# Reading the interface between an antibody and a DUF3243 protein

The starting design was an antibody Fv set against a largely helical surface of a DUF3243 domain-containing protein from Clostridia.

Target: MPDQEKEWEQWKDSLSMVVSLGGKLGFEEKTMNNIAFRLGNWLAAHVDPMNREQRVIKELWDVAGEDERRVLAALITRMVSDGRRQEDMVH

Starting design: VH: QITLKESGPTLVKPTQTLTLTCTFSGFSLDILFVLNSWIRQPPGKALEWLASIDGGDNKIYNPSLKSRLTVTKDTSKNQVVLTMTNMDPVDTATYYCARIIYLIIVYWGQGTLVTVSS VL: DIQMTQSPSSLSTSVGDRVTITCRASQDISTYLAWYQQKPGKAPKLLIYDADSLMSGVASRFSGSGSGTDFTFTISSLQPEDVATYFCQQDYDDPYTFGQGTKLEIK

A model of the two together, with the target as the first chain:
């Protein structure tokens, strides 16, 4: 469905913007990584997945231990921090 | 430049419903995972978080007050609205809107004092 | 709810003195603690996040340390403009909770 693809892209764009805002506010990298992990926990507890991609991420998150969640959060952060997205939000 | 400004009544009678509006400037309310929040401070007491709402309309409430609180947003007006029912003199406080980025409270409004008395 | 216990409740000292304020959490909150400065009639200002990380634009005389349940906020050399109330806040779990504050004055 076009709506599900659009919502996944909006989800990634929102997360990319949050990462950019954290960087502009001067948050240290260790803090941003730690917060990404905590944001993942918050989302898993309070937000229903809106598409298949988010559902897969949530299901992985739910079975993961803390170290695995930190790795997953770091991977997602890198995914949305791709140069393509960062160029759209910077400059 | 990001600014937050609270508006609403400064005097409310017991049992009435309080409605407060936070108007944001220089920032979009459409960003998922950025929590637009209400926090209050009774005179001489600690701050108390009340409620938050993000760009996707995800809401969380302080459990001790959840039955009395509603938080909503109007993206076209760039506003977040708090409604608190059944006000009591103990609810007298300065009410702040605030913005949470990366789960950290980064931006605060100036606050508005709401007095609840007969 | 996670209770934040802050001490002392007030402190009066001299310009140039070292100031130490402590905050204790009722459970392990890792490093998920922030310190705020609040001057009379003003909104709080975030000084320190993640227990020990200084916000951009905040003077280097401010610092924080700790993890788990015990946290410390320090002003290395008190300046006249530092007169304010300081408080901690945990962002480990909702409801997010705050210390009662420490009122700092100059003799």
């Amino acid at each position: 469905m076009p709506d599900q693809e659009k919502e996944w892209e909006q989800w990634k764009d929102s997360l990319s913007m949050v990462v950019s805002l954290g960087g502009k506010l001067g948050f240290e990298e260790k803090t941003m990584n730690n917060i990404a992990f905590r944001l993942g926990n918050w989302l898993a507890a309070h937000v229903d997945p809106m598409n298949r991609e988010q559902r897969v991420i949530k299901e992985l998150w739910d079975v993961a231990g803390e170290d695995e969640r930190r790795v997953l959060a770091a991977l997602i952060t890198r995914m949305v921090s791709d140069g393509r997205r960062q160029e759209d939000m910077v400059h | 430049q990001i600014t937050l400004k609270e508006s609403g009544p400064t005097l409310v009678k017991p049992t009435q419903t309080l409605t407060l509006t936070c108007t944001f400037s220089g920032f979009s309310l459409d960003i998922l995972f950025v929590l637009n929040s209400w926090i209050r401070q009774p005179p001489g007491k600690a701050l108390e978080w009340l409620a938050s709402i993000d760009g996707g309309d995800n809401k969380i409430y302080n459990p001790s007050l959840k039955s009395r609180l509603t938080v909503t947003k109007d993206t076209s007006k760039n506003q977040v609205v708090l409604t608190m029912t059944n006000m009591d003199p103990v609810d007298t406080a300065t009410y702040y809107c605030a913005r949470i980025i990366y789960l950290i409270i980064v931006y605060w409004g100036q606050g508005t004092l709401v007095t609840v008395s007969s | 709810d996670i209770q934040m216990t802050q001490s002392p409740s007030s402190l009066s000292t001299s310009v140039g003195d070292r100031v130490t304020i402590t905050c204790r959490a009722s459970q392990d909150i890792s490093t998920y603690l922030a310190w705020y400065q609040q001057k009379p009639g003003k909104a709080p200002k975030l000084l320190i996040y993640d227990a020990d990380s200084l916000m951009s634009g905040v003077a280097s005389r401010f610092s924080g340390s700790g993890s788990g349940t015990d946290f410390t906020f320090t002003i290395s050399s008190l300046q006249p403009e530092d007169v304010a109330t300081y408080f901690c806040q945990q962002d480990y779990d909702d409801p997010y909770t705050f210390g009662q504050g420490t009122k700092l004055e100059i003799k």

Numbering runs sequentially along each chain, and antibody residues are marked heavy or light. In CDR-H1, heavy F33 lay against target W11, L15, L39 and L43. In CDR-H3, heavy Y102 covered a nonpolar patch including target V18, F27 and I35, while light D91 formed a salt bridge with target R38.

All structures and binding outcomes here were predicted from modeled interfaces, not measured. Each trial mutated the parent sequence, meaning the best design up to that point.

## 1. Heavy F33P/L103R

The predicted consequence of heavy F33P/L103R was greatly weakened binding. The variant could not be placed reliably, so its contacts were unknown. Proline removed an aromatic ring and may have distorted the loop, while arginine may have been repelled by target R38.

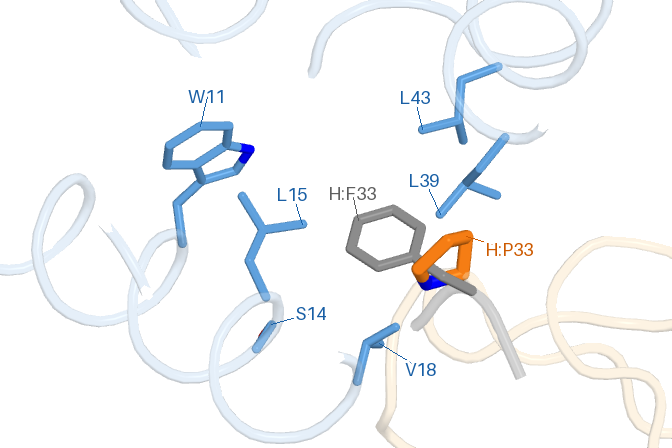
Heavy F33P is shown near target W11, L15, L39 and L43, with the old side chain gray, the new one orange and target residues blue. Dashes in these pictures mark polar contacts in a single prediction; the discussion ignores those that don't recur across predictions.

## 2. Heavy F33V/I104W

Heavy F33V/I104W seemed to hurt predicted binding, and again no dependable structure emerged. Valine may have been too small for the phenylalanine's site, or tryptophan too bulky where isoleucine had met target F27 and I35.

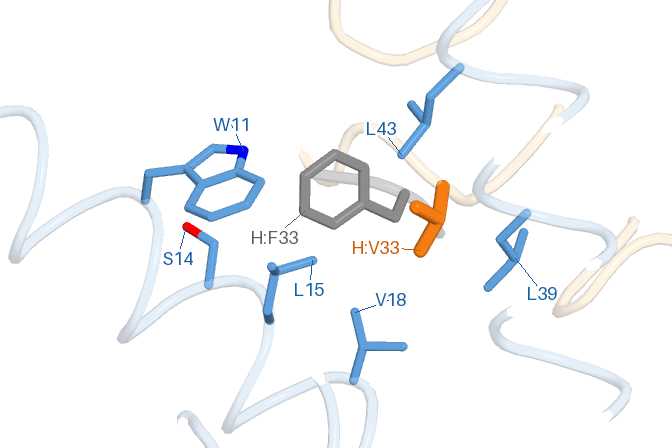
Heavy F33V is shown with target W11, L15, L39 and L43.

## 3. Heavy L35W/light Y49L

Modeled binding for heavy L35W/light Y49L was about level with the parent sequence, which was retained. Heavy W35 still met target W42, and light L49 still met target F27 and T31. Both positions apparently tolerated these hydrophobic replacements, although heavy N58 and I101 lost contacts.

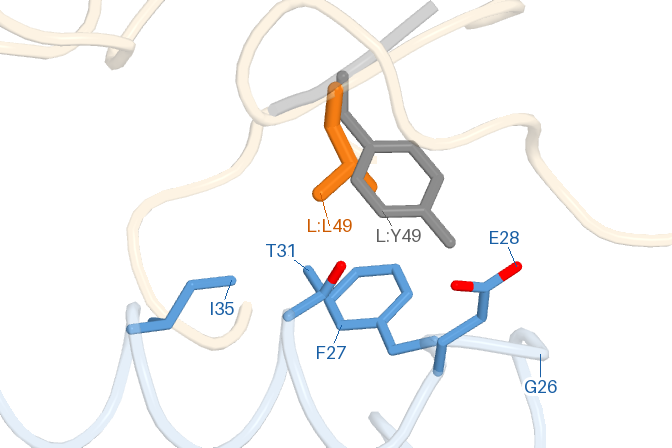
Light Y49L is shown with target F27, E28 and T31.

## 4. Heavy L32V/light Y32Q

Heavy L32V/light Y32Q left computed affinity essentially unchanged and was not kept. Heavy L32 had rested on target W11 and S14, with a backbone hydrogen bond to the serine, which valine only grazed. Light Q32 preserved contact with target R38. The leucine's contacts perhaps contributed little.

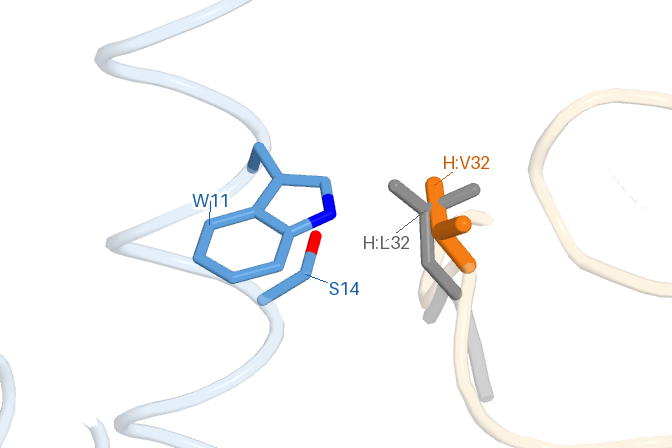
Heavy L32V is shown with target W11 and S14.

## 5. Heavy L32R/light Y49I

Heavy L32R/light Y49I strengthened predicted binding, and both mutations entered the parent sequence. Heavy R32 traded leucine's packing for a salt bridge to target E7 and hydrogen-bonded to target S14. Light I49 kept tyrosine's partners, target F27 and T31. The new charge pair was a plausible cause, though this trial did not isolate it.

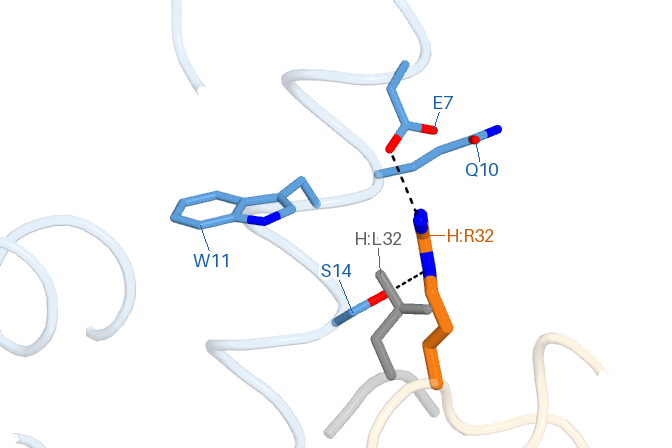
Heavy L32R is shown with target E7, Q10, W11 and S14.

## 6. Heavy Y107F/light I49L

Heavy Y107F/light I49L appeared to harm modeled binding. Either ring at heavy 107 only brushed target L25, and light L49 added contact with target I35. Those local changes did not explain the decline, but farther away heavy R32 lost its hydrogen bond to target S14.

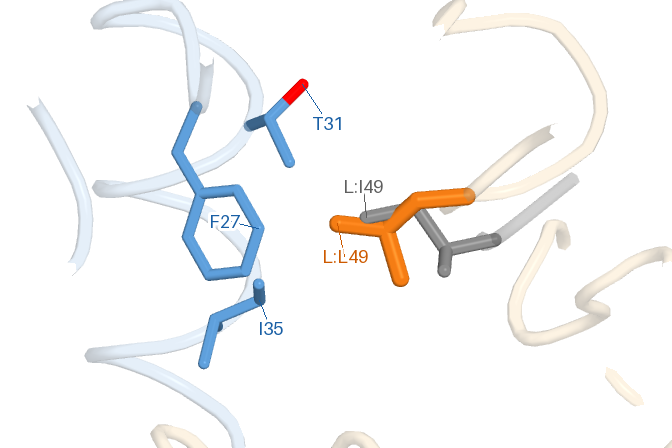
Light I49L is shown with target F27, T31 and I35.

## 7. Heavy R32L/I60T

Expected binding for heavy R32L/I60T was lower than for the parent sequence. Leucine touched target S14 but could not replace arginine's salt bridge to target E7, and threonine lost isoleucine's faint contact with target W42. A new salt bridge between light D50 and target R38 evidently did not compensate.

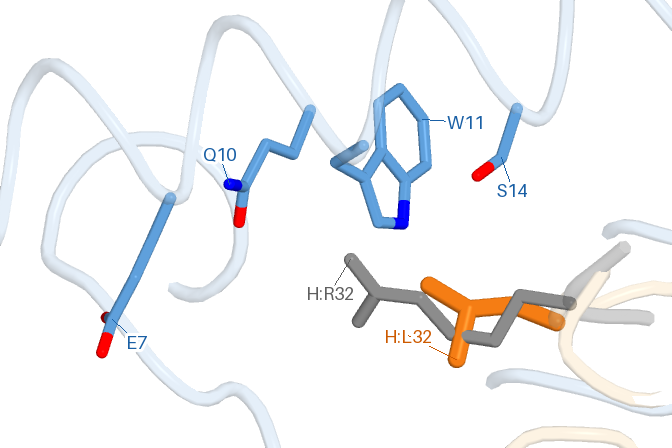
Heavy R32L is shown with target E7, Q10, W11 and S14.

## 8. Heavy I60V/light D94E

Heavy I60V/light D94E raised predicted affinity, and both were carried forward. Heavy V60 settled against target W42 and H46, where isoleucine had only skimmed the tryptophan. Light E94 kept aspartate's hydrogen bond to target H46, packed against that ring and added a hydrogen bond to target W42. Glutamate's extra carbon probably supplied the reach, but either mutation could have driven the gain.

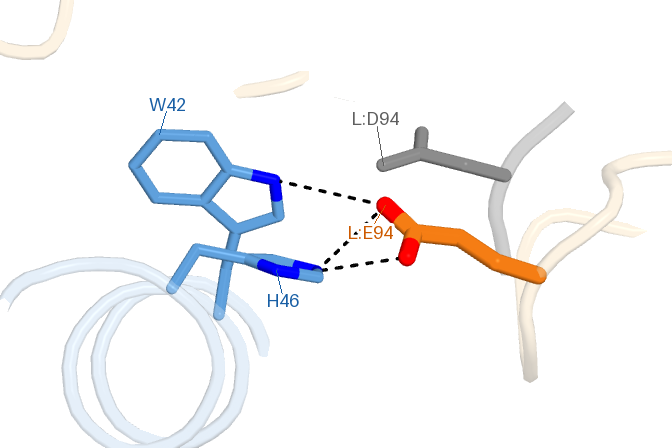
Light D94E is shown with target W42 and H46.

## 9. Heavy L103I/light L54Q

The computed result of heavy L103I/light L54Q was much weaker binding. Heavy L103 had spanned target R38, L39 and W42, with a backbone hydrogen bond to the arginine. Isoleucine kept only the packing against target R38, while light Q54 lost a marginal touch on target F27. Branching nearer the backbone may have fitted heavy 103 poorly.

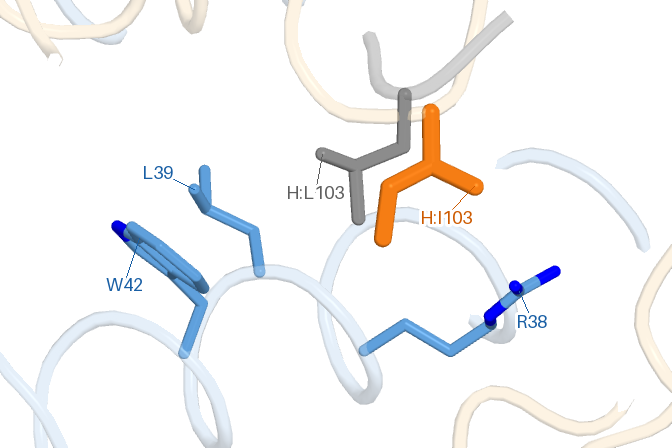
Heavy L103I is shown with target R38, L39 and W42.

## 10. Heavy R32L/N58S

Heavy R32L/N58S seemed to hurt predicted binding badly. Arginine's polar links to target E7, Q10 and S14 gave way to glancing contacts. Heavy S58 exchanged packing against target V47 for contact with target H46, including a hydrogen bond to its backbone, which apparently could not offset the losses.

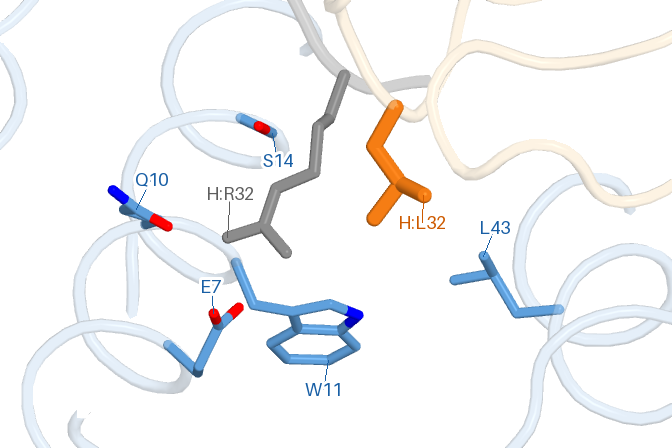
Heavy R32L is shown with target E7, Q10, S14 and L43.

## 11. Heavy I31L

Modeled binding for heavy I31L fell far below that of the parent sequence. Both isomers lay against target M17, so that contact did not explain the drop. Neighboring heavy R32 lost its bond to the target Q10 backbone and heavy F33 left target V47, suggesting that isoleucine helped position the loop.

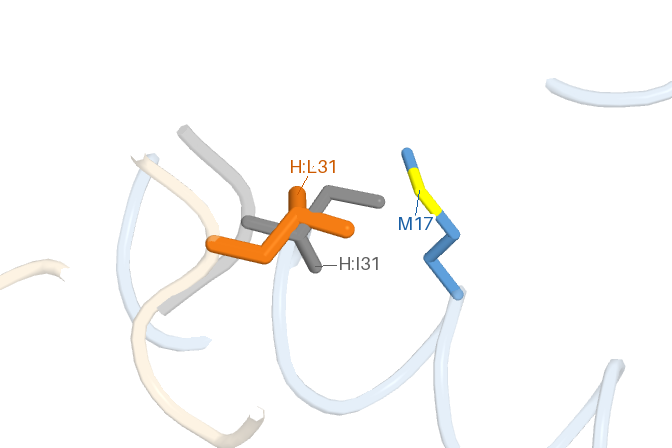
Heavy I31L is shown with target M17.

## 12. Heavy I101M/Y102V

Heavy I101M/Y102V sharply lowered computed affinity. Tyrosine had covered target V18, V19, G22, M32, I35, A36 and L39, whereas valine reached only target R38 and L39. Methionine spread beyond isoleucine's partner, target L21, into part of the vacated patch, but a flexible chain was probably a poor substitute for a broad ring.

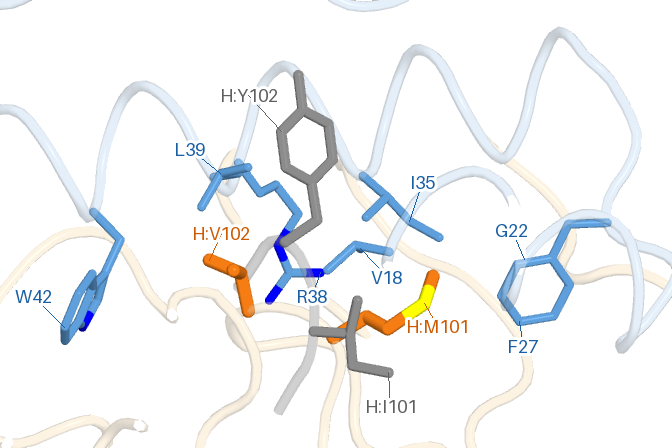
Heavy I101M/Y102V is shown near target V18, F27, I35 and L39, with the old binder laid onto the new pose.

## 13. Heavy R32K/light I49V

The predicted effect of heavy R32K/light I49V was weaker binding. Lysine kept the charge but merely rested against target S14, suggesting that arginine's forked tip mattered for its polar bonds. The shorter light V49 held target F27 but lost target T31.

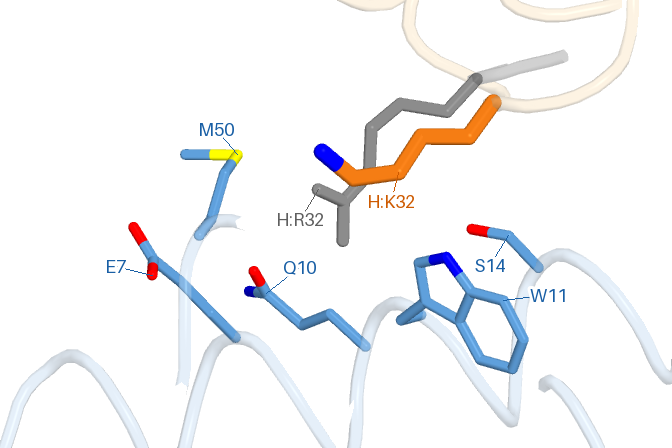
Heavy R32K is shown with target E7, Q10 and S14.

## 14. Heavy F33Q

Heavy F33Q appeared to damage modeled binding severely. Glutamine still met target S14, L15 and L43 but lost target W11 and V47, and adjacent heavy R32 lost hydrogen bonds. A polar amide probably could not fill this greasy site as the ring had.

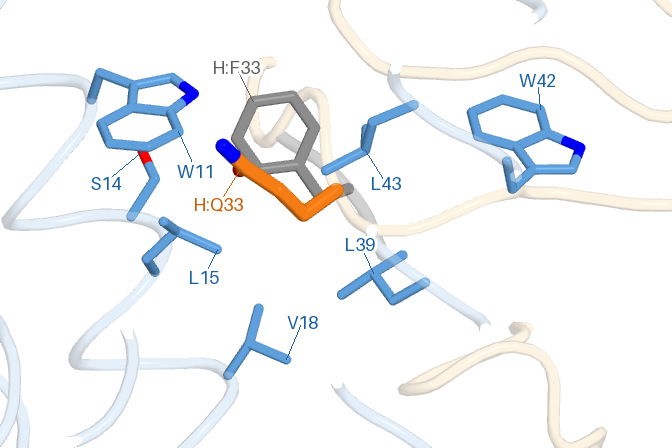
Heavy F33Q is shown with target W11, S14, L15 and L43.

## 15. Heavy R32Y/light L54I

Expected binding for heavy R32Y/light L54I was far lower than for the parent sequence. Tyrosine leaned on target W11 and S14 without arginine's salt bridge or hydrogen bonds, and light I54 lost a faint contact with target F27. Aromatic packing seemed unable to replace those polar links.

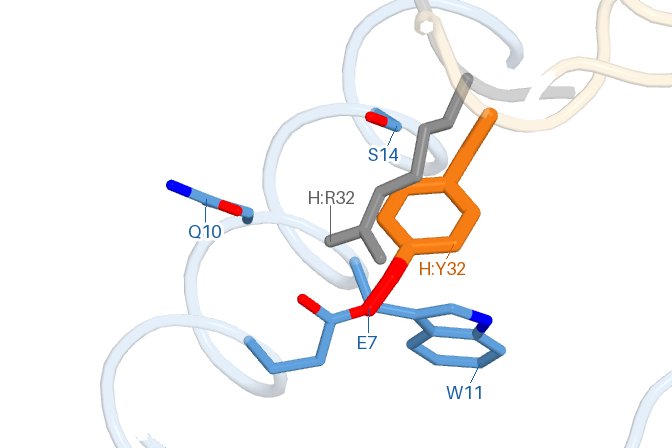
Heavy R32Y is shown with target E7, Q10, W11 and S14.

## 16. Light I49Y

Light I49Y raised predicted affinity and was kept, restoring the original framework residue. Tyrosine retained target F27 and traded contact with target T31 for a hydrogen bond to the target E28 backbone, which isoleucine's side chain could not make. Heavy I101 and Y107 also regained target L25. In hindsight, heavy L32R had probably driven the gain in trial 5.

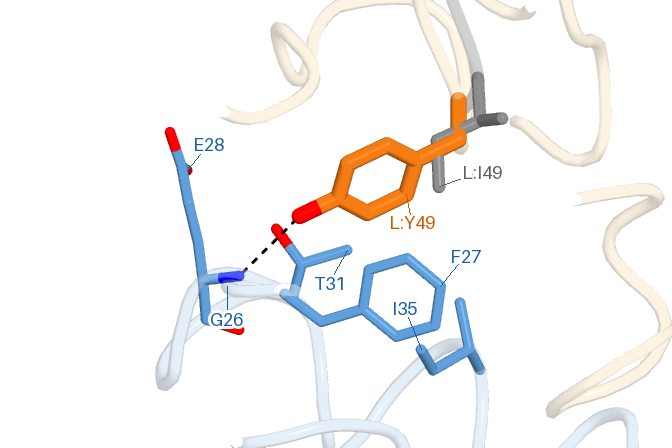
Light I49Y is shown with target F27, E28 and T31.

## 17. Heavy V60W/light E94Q

Heavy V60W/light E94Q greatly weakened computed binding. Heavy W60 kept target W42 but swapped target H46 for V47, and light Q94 lost glutamate's hydrogen bonds to target W42 and H46. Crowding by tryptophan, loss of the charged acceptor, or both could have been responsible.

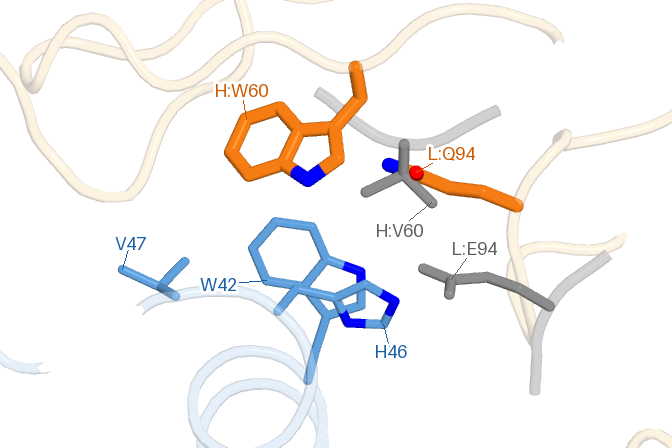
Heavy V60W/light E94Q is shown with target W42, H46 and V47.

## 18. Heavy L103V/light Y49W

Heavy L103V/light Y49W seemed very harmful to predicted binding. Like isoleucine earlier, heavy V103 kept target R38 but lost target L39 and W42. Light W49 left target F27 and E28 for T31, N34, I35 and R38. Both side chains may have been the wrong shape for their sites.

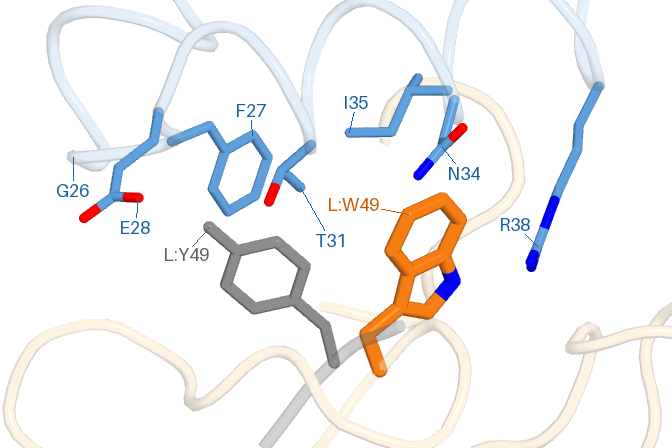
Light Y49W is shown with target F27, E28, T31, N34, I35 and R38.

## The resulting design

The best design came from trial 16 and was predicted to bind far better than the start, with a confidently modeled interface. Its net mutations were heavy L32R/I60V and light D94E.

Final design: VH: QITLKESGPTLVKPTQTLTLTCTFSGFSLDIRFVLNSWIRQPPGKALEWLASIDGGDNKVYNPSLKSRLTVTKDTSKNQVVLTMTNMDPVDTATYYCARIIYLIIVYWGQGTLVTVSS VL: DIQMTQSPSSLSTSVGDRVTITCRASQDISTYLAWYQQKPGKAPKLLIYDADSLMSGVASRFSGSGSGTDFTFTISSLQPEDVATYFCQQDYDEPYTFGQGTKLEIK

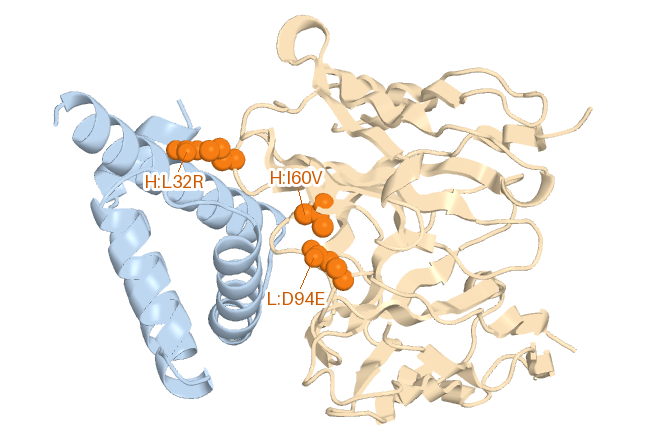
The whole final complex is shown with the target pale blue, the binder pale orange and side chains that differ from the start as orange spheres.

## What this target wants

The predictions favored a hydrophobic core: aromatic rings at heavy 33, against target W11, L15 and L43, and at heavy 102, across target V18, F27 and I35, with leucine at heavy 103 reaching target L39 and W42.

Around that core, they favored polar side chains of suitable reach: arginine at heavy 32 for target E7, Q10 and S14, tyrosine at light 49 for target F27 and E28, and glutamate at light 94, paired with a small valine at heavy 60, for target W42 and H46.

They disfavored removing the core rings, replacing heavy R32 even with lysine, and combining bulk at heavy 60 with a neutral light 94. Isomers were not interchangeable, as heavy 31 preferred isoleucine while heavy 103 appeared to prefer leucine. Only the preferences at heavy 31, heavy 33 and light 49 rested on single mutations, and the others were inferred from pairs.